The target is the copper chaperone PCu(A)C from Streptomycetaceae.

Target sequence: MTRRTTVLSSAVALAAALALTGCSSGGGEPELKVSGAYMPQPVMDIAGGFLTIKNTGGSADRLTSVTSTVSDDVTMHETKGQTMRRVESFDIPAGGELELARGGNHLMFMELKKKPKQGEKVSIELHFEKTGPIEVDVPVEVPNYNPQQR

Starting nanobody, with each chain numbered sequentially: ELQLVESGGGLVQAGGSLTVSCAASGFISRINLMGWSRQAPGKERELVAAISSDGTTSYADTVKGRFTISRDNAKNTLYLQMNSLKPEDTAMYYCAAATTPDWVISVSTFEYWGQGTQVTVSG

A model of the two together, with the target as the first chain:
């Protein structure tokens, strides 16, 4: 009995595995996990939104849009120094993360249809360049809530 | 040091219009958010409107559709155009500014305050 003939059969399986990965333009797939989502209770018609997306996969991804039932216009904003500006996407590096945090990069829920209250949850859908959509339930916290500060 | 000076308050009849202004001077480059709040006698100060350096605006439900916030960056001046005024709009109106680089706002977010300008709506 030689494992070499089994290896030849595994070579056919390797060709099939290569066919399965042949549509990929890079290494392995992104592997995204969302954590730490929250929304400080808004007092006017805009809310901020925050979360972390870790990518343990072999390829980068990109957050390209966010949808929500509380706003038809969810925008992404980067902060550089003291200046906020809207961006069209956020990069999620392979083996890295995207952190949306107080005082940093964040989501804005524009023209709120309904102001969510502390204790409620807001359903959002995250859309990516490569990964399929991810639905997140975002807890609404007290105004000015910051879990990264005391 | 940043200073904020409001002007343009006064007495107006219900249904009328008024514009209040806020001149900003001093160390302005760190300011990301500006806004207006108001305080009626015996009530807590409440936010009315805010505007970011990129021109994004936010309004309280009680004034949305009637009030318009704007800023003239060349003059470092903030405006609140108030239309369809009601007796309930009677308050001291305060200009405010913040360095915060996100849109999580409450009265406590604002670090700099003016002295206020009184708006009285009779009717």

All structures and binding effects described here are computed, not measured.

## Mutant 1: A50I and W103G

The A50I/W103G mutant looks like a large step backward in predicted binding. In the binder's CDR3, W103 rests against target I46, M84 and M108, a hydrophobic patch that glycine only grazes. Losing the ring probably outweighs the closer contact of binder I50 with target M44. The starting design remains the current lead.

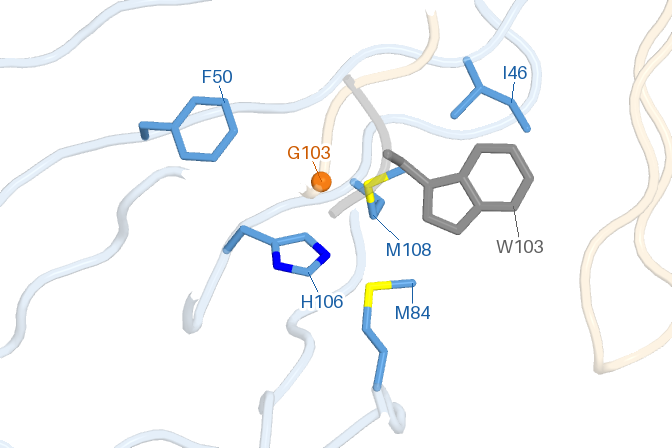
W103G is shown near target I46, M84 and M108, with the old side chain gray, the new residue orange and target residues blue. Throughout, dashed lines are the polar contacts of just the one model drawn; some don't hold up in repeat predictions, and the text doesn't count them.

## Mutant 2: D102W and S106T

The D102W/S106T variant is one to drop, with far worse predicted binding. Binder D102 forms a salt bridge with target R102 and a hydrogen bond to the target G103 backbone. Tryptophan loses both and occupies the hydrophobic patch, while binder W103 shifts toward target F50. This rearrangement is the likelier cause, since either residue at binder position 106 makes only glancing contact.

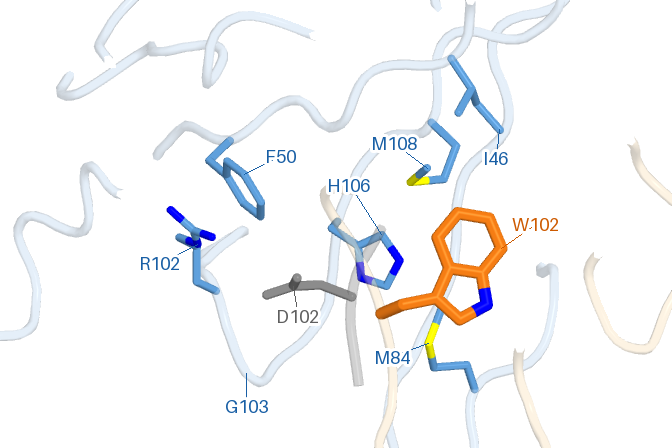
D102W is shown with target I46, F50, M84, R102 and M108.

## Mutant 3: Y59R and S106T

Y59R/S106T versus the current lead: stronger predicted binding. In CDR2, arginine keeps the backbone hydrogen bonds to target D45 and adds a salt bridge to it, although binder K64 loses its own. Binder T106, with its extra methyl group, settles against target P143. Either edit may be responsible, and both are carried forward.

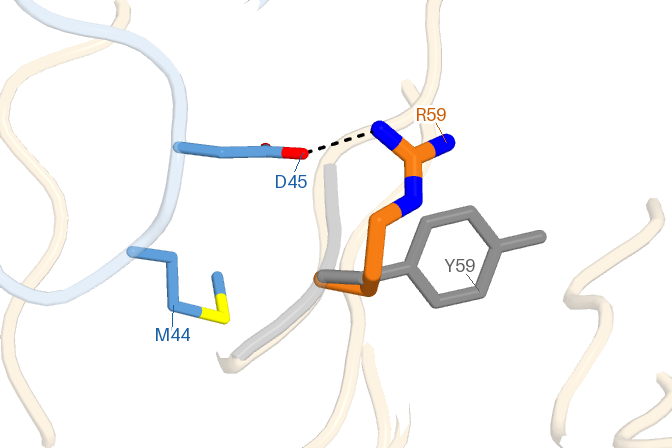
Y59R is shown beside target M44 and D45.

## Mutant 4: S58A and V104A

Against the current lead, S58A/V104A is predicted to leave binding about the same. Binder A58 trades hydrogen bonds to target D45 for contact with target M44. Binder A104 still reaches target P40, F50 and R102, and its backbone now bonds to that arginine. Gains and losses may cancel, and neither edit is kept.

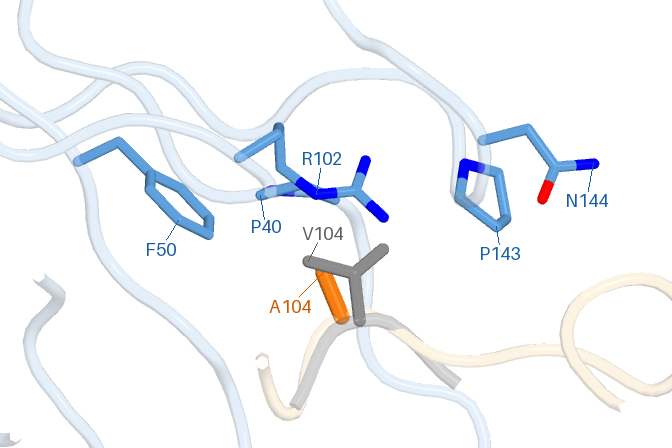
V104A is shown with target P40, F50 and R102.

## Mutant 5: T57L and V104Y

Next to the current lead, the T57L/V104Y variant is predicted to bind far worse. Binder position 57 stays peripheral, while Y104 loses valine's contact with target P40. Binder V104's neighbour in the loop, P101, loses its hydrogen bond to target T79, and binder R59 loses its salt bridge. Tyrosine may be too bulky for this site.

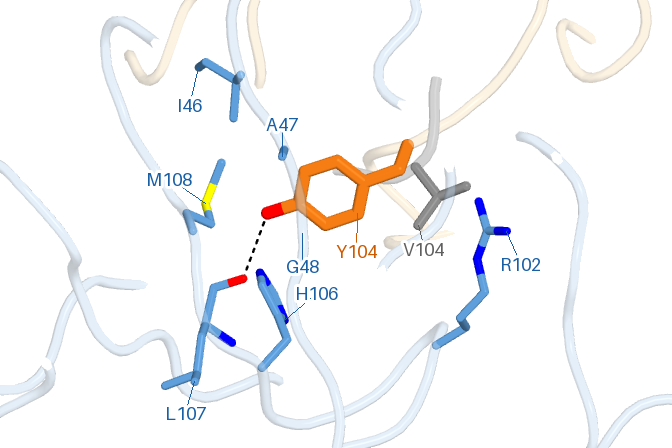
V104Y is shown among target G48, R102, H106 and M108.

## Mutant 6: S58W and T99L

Introducing S58W and T99L sharply decreases predicted affinity. In the current lead, binder S58 lies against target D45 and I46, and binder T99 brushes target Q82. The mutant cannot be placed reliably on the target, so crowding by tryptophan is only a guess.

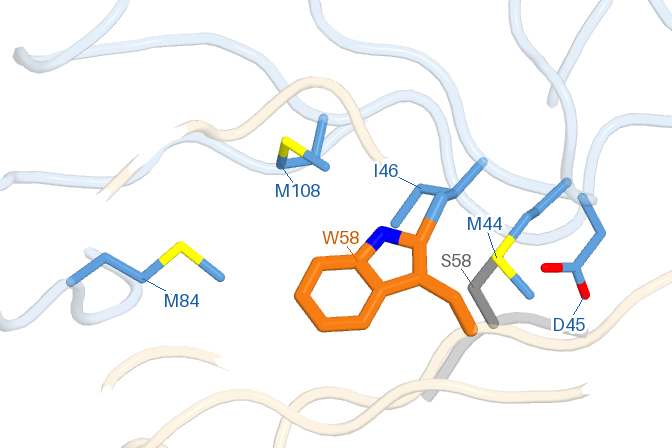
S58W is shown near target M44, D45 and I46.

## Mutant 7: D54Y and T106M

The D54Y/T106M mutant looks like a wash in predicted binding. In CDR2, Y54 turns a marginal contact into packing against target H77 and M84, with a hydrogen bond to the histidine. Binder M106 extends from target P143 to N144, while binder S58 loses a hydrogen bond. The added contacts bring no clear gain, and the current lead stands.

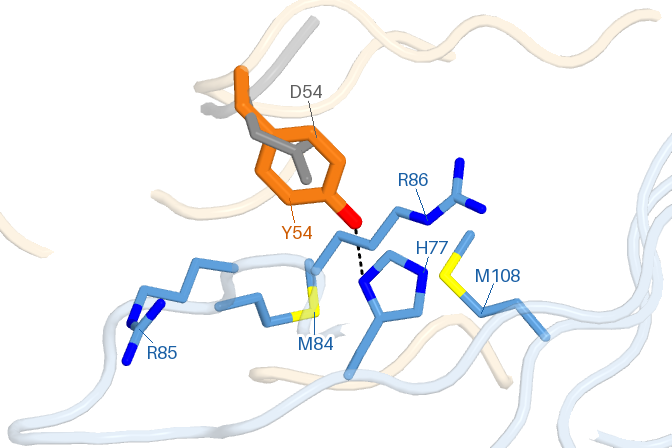
D54Y is shown beside target H77 and M84.

## Mutant 8: T57V and W103D

The T57V/W103D variant is discarded, as it is predicted to bind far worse. Binder position 57 remains at the margin. Binder D103 hydrogen-bonds to target H106 but abandons target I46, M84 and M108. As with glycine, the likely cost is leaving this nonpolar surface without its large ring.

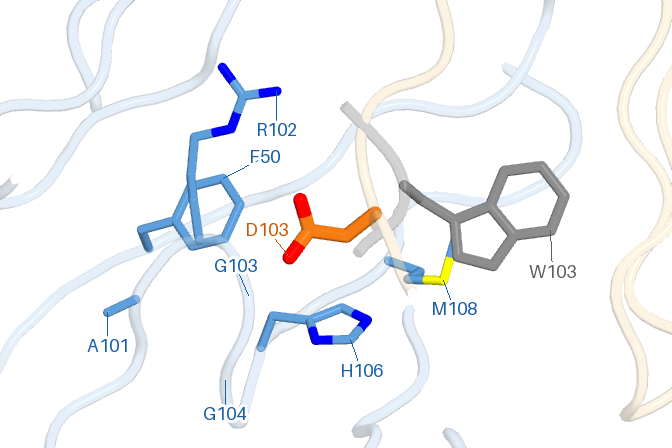
W103D is shown with target F50, H106 and M108.

## Mutant 9: P101V and T106L

P101V/T106L versus the current lead: stronger binding is predicted. Binder V101 preserves the backbone hydrogen bond to target T79 and adds contact with target T83 and G103. Binder L106 spans target P143 and N144, and binder W103 gains a backbone hydrogen bond to target G48. CDR3 may seat better as a whole, and both edits enter the current lead.

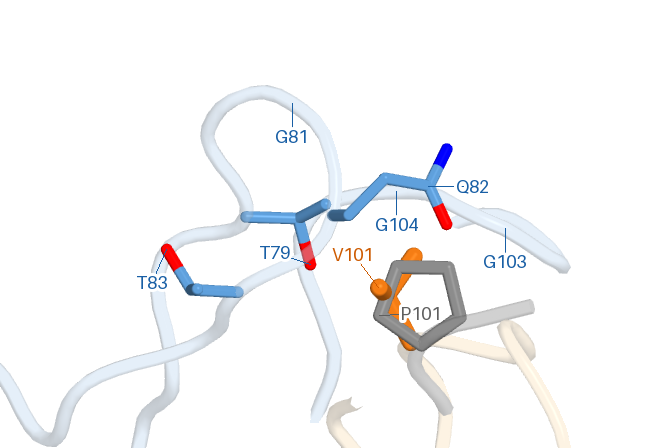
P101V is shown with target T79, Q82, T83 and G103.

## Mutant 10: R59K and D102S

Against the current lead, R59K/D102S is predicted to make a much poorer binder. Despite its positive charge, binder K59 does not retain the salt bridge to target D45. Binder S102 loses the bridge to target R102 and the hydrogen bond to target G103. Two charge pairs vanish together, so their costs cannot be separated.

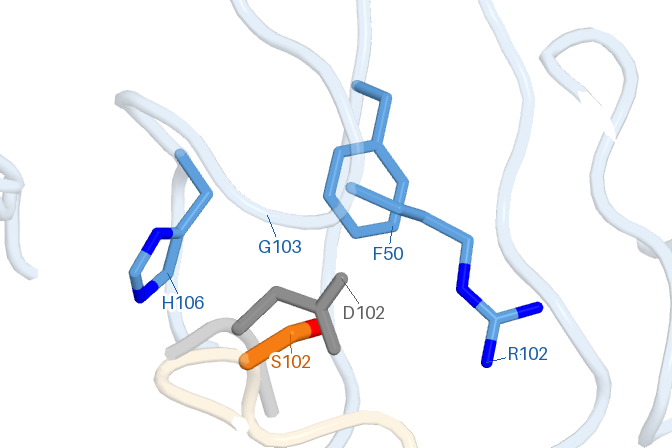
D102S is shown with target F50, R102, G103 and H106.

## Mutant 11: N32W and S58R

Next to the current lead, the N32W/S58R variant is expected to bind worse. In CDR1, W32 presses closer to target Q82, while binder R58 adds target M44 to its contact with I46. However, binder T56 loses target M108 and M110, and binder L47 loses target V43. The larger side chains may disturb the surrounding fit.

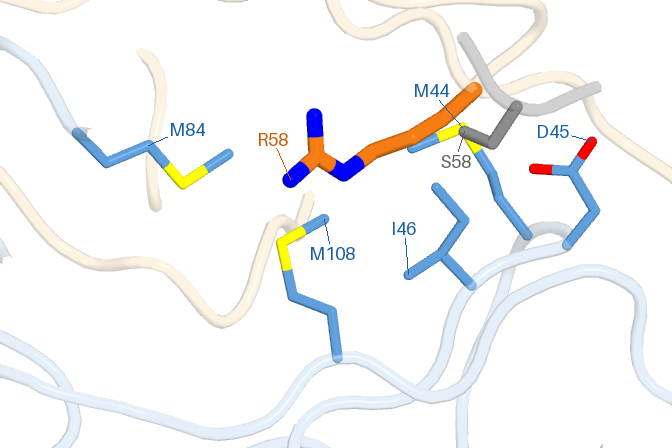
S58R is shown near target M44, D45 and I46.

## Mutant 12: D54Y and T57F

Introducing D54Y and T57F decreases predicted affinity. Binder Y54 again engages target H77 and M84, while binder F57, like threonine, only skims target I46. Nearby, binder R59 loses its salt bridge and binder T56 loses target M108, suggesting that the two rings together unsettle CDR2.

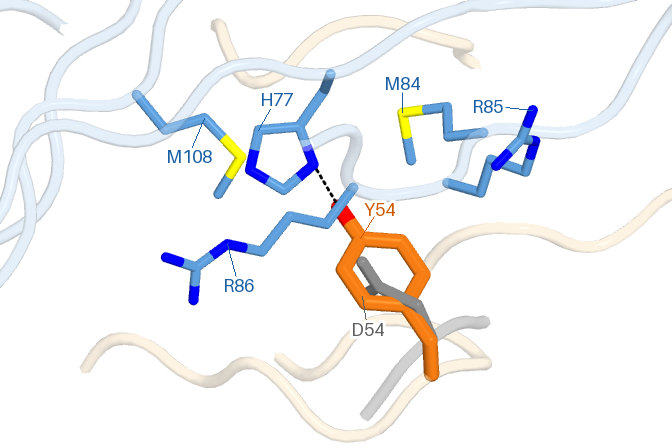
D54Y is shown with target H77, M84 and M108.

## Mutant 13: R59Y and V101P

The R59Y/V101P mutant looks like a step backward in predicted binding. Both edits restore starting residues. Binder Y59 cannot form a salt bridge with target D45, though binder K64 takes over that role. CDR3 loses its backbone hydrogen bonds to target T79 and G48, consistent with valine helping to seat the loop.

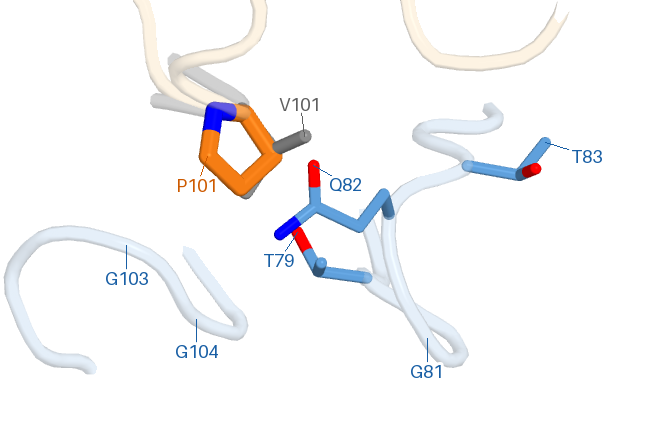
V101P is shown with target T79, Q82 and G103.

## Mutant 14: S58A and T100L

The S58A/T100L variant is a keeper, predicted to bind better, and becomes the current lead. Binder A58 adds target M44 to its contact with I46. Binder L100 reaches target M84, whereas threonine has no lasting partner. Added nonpolar contact plausibly outweighs a lost salt bridge between binder D61 and target K115, though neither edit is tested alone.

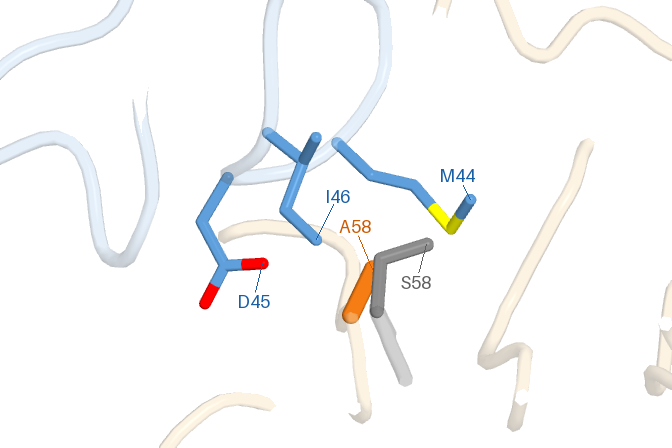
S58A is shown beside target M44, D45 and I46.

## Mutant 15: L100G and V101A

L100G/V101A versus the current lead: far weaker predicted binding. Binder G100 gives up target M84, and binder A101 loses target G103 and the hydrogen bond to target T79. Binder W103 also loses its bond to target G48. Trimming both side chains probably removes packing and loosens the loop.

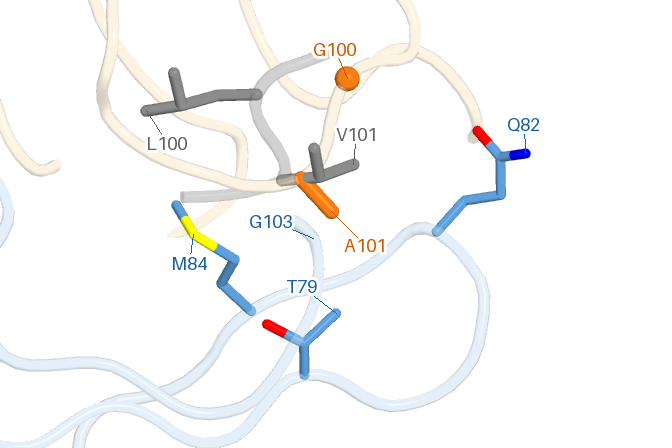
L100G and V101A are shown with target T79, Q82, M84 and G103.

## Mutant 16: A58S and V104I

Against the current lead, A58S/V104I is predicted to make a poorer binder. Binder S58 exchanges contact with target M44 for a hydrogen bond to target D45. Binder I104 keeps valine's partners, but neighbouring W103 loses target G48 and H106. The extra bulk may nudge CDR3, though the serine could also contribute.

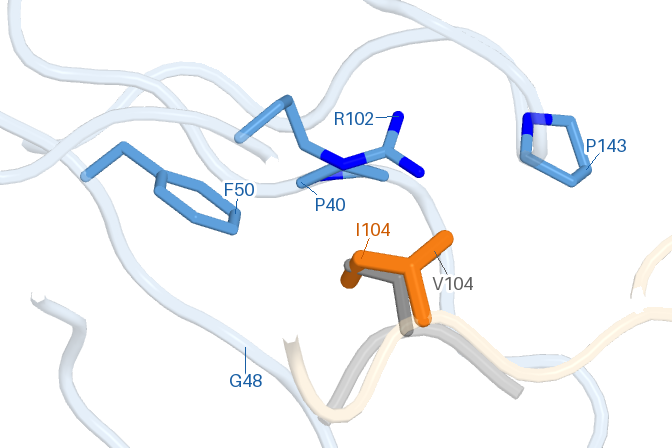
V104I is shown with target P40, G48, F50 and R102.

## Mutant 17: R59Y and L100S

Next to the current lead, the R59Y/L100S variant is predicted to bind worse. At binder position 59, both residues now hold target D45 through backbone hydrogen bonds alone. The likelier cost is at binder position 100, where the short, polar serine fails to reach target M84. Binder W103 again loses target G48 and H106.

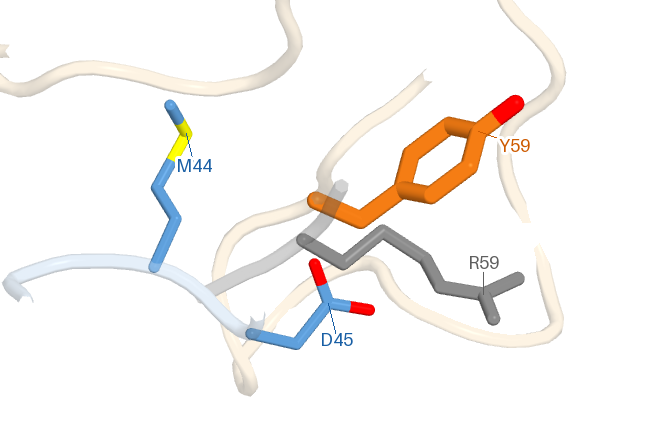
R59Y is shown beside target M44 and D45.

## The final design

Mutant 14 is the best overall, with far better predicted binding than the starting nanobody. It carries S58A, Y59R, T100L, P101V and S106L.

Final sequence: ELQLVESGGGLVQAGGSLTVSCAASGFISRINLMGWSRQAPGKERELVAAISSDGTTARADTVKGRFTISRDNAKNTLYLQMNSLKPEDTAMYYCAAATLVDWVILVSTFEYWGQGTQVTVSG

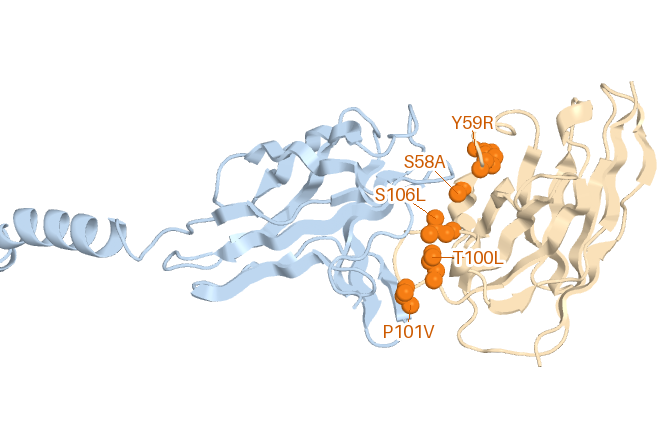
The final complex is shown with the target pale blue, the binder pale orange and side chains that differ from the start as orange spheres.

The predictions favor an interface carried mainly by CDR3, although paired edits make each individual preference an inference. At its center, a large aromatic residue at binder position 103 covers target I46, M84 and M108, and aspartate at binder position 102 pairs with target R102. Medium-sized aliphatic residues surround them: L100 against target M84, V101 against target T79, V104 against target P40 and F50, and L106 against target P143 and N144. In CDR2, the favored pair is a small alanine at position 58, beside target M44 and I46, and arginine at position 59, whose backbone holds target D45.

The predictions disfavor replacing binder D102 or W103, shrinking positions 100 and 101, or adding bulk at 57, 58 or 104. New contacts appear most useful when they leave the central loop well seated.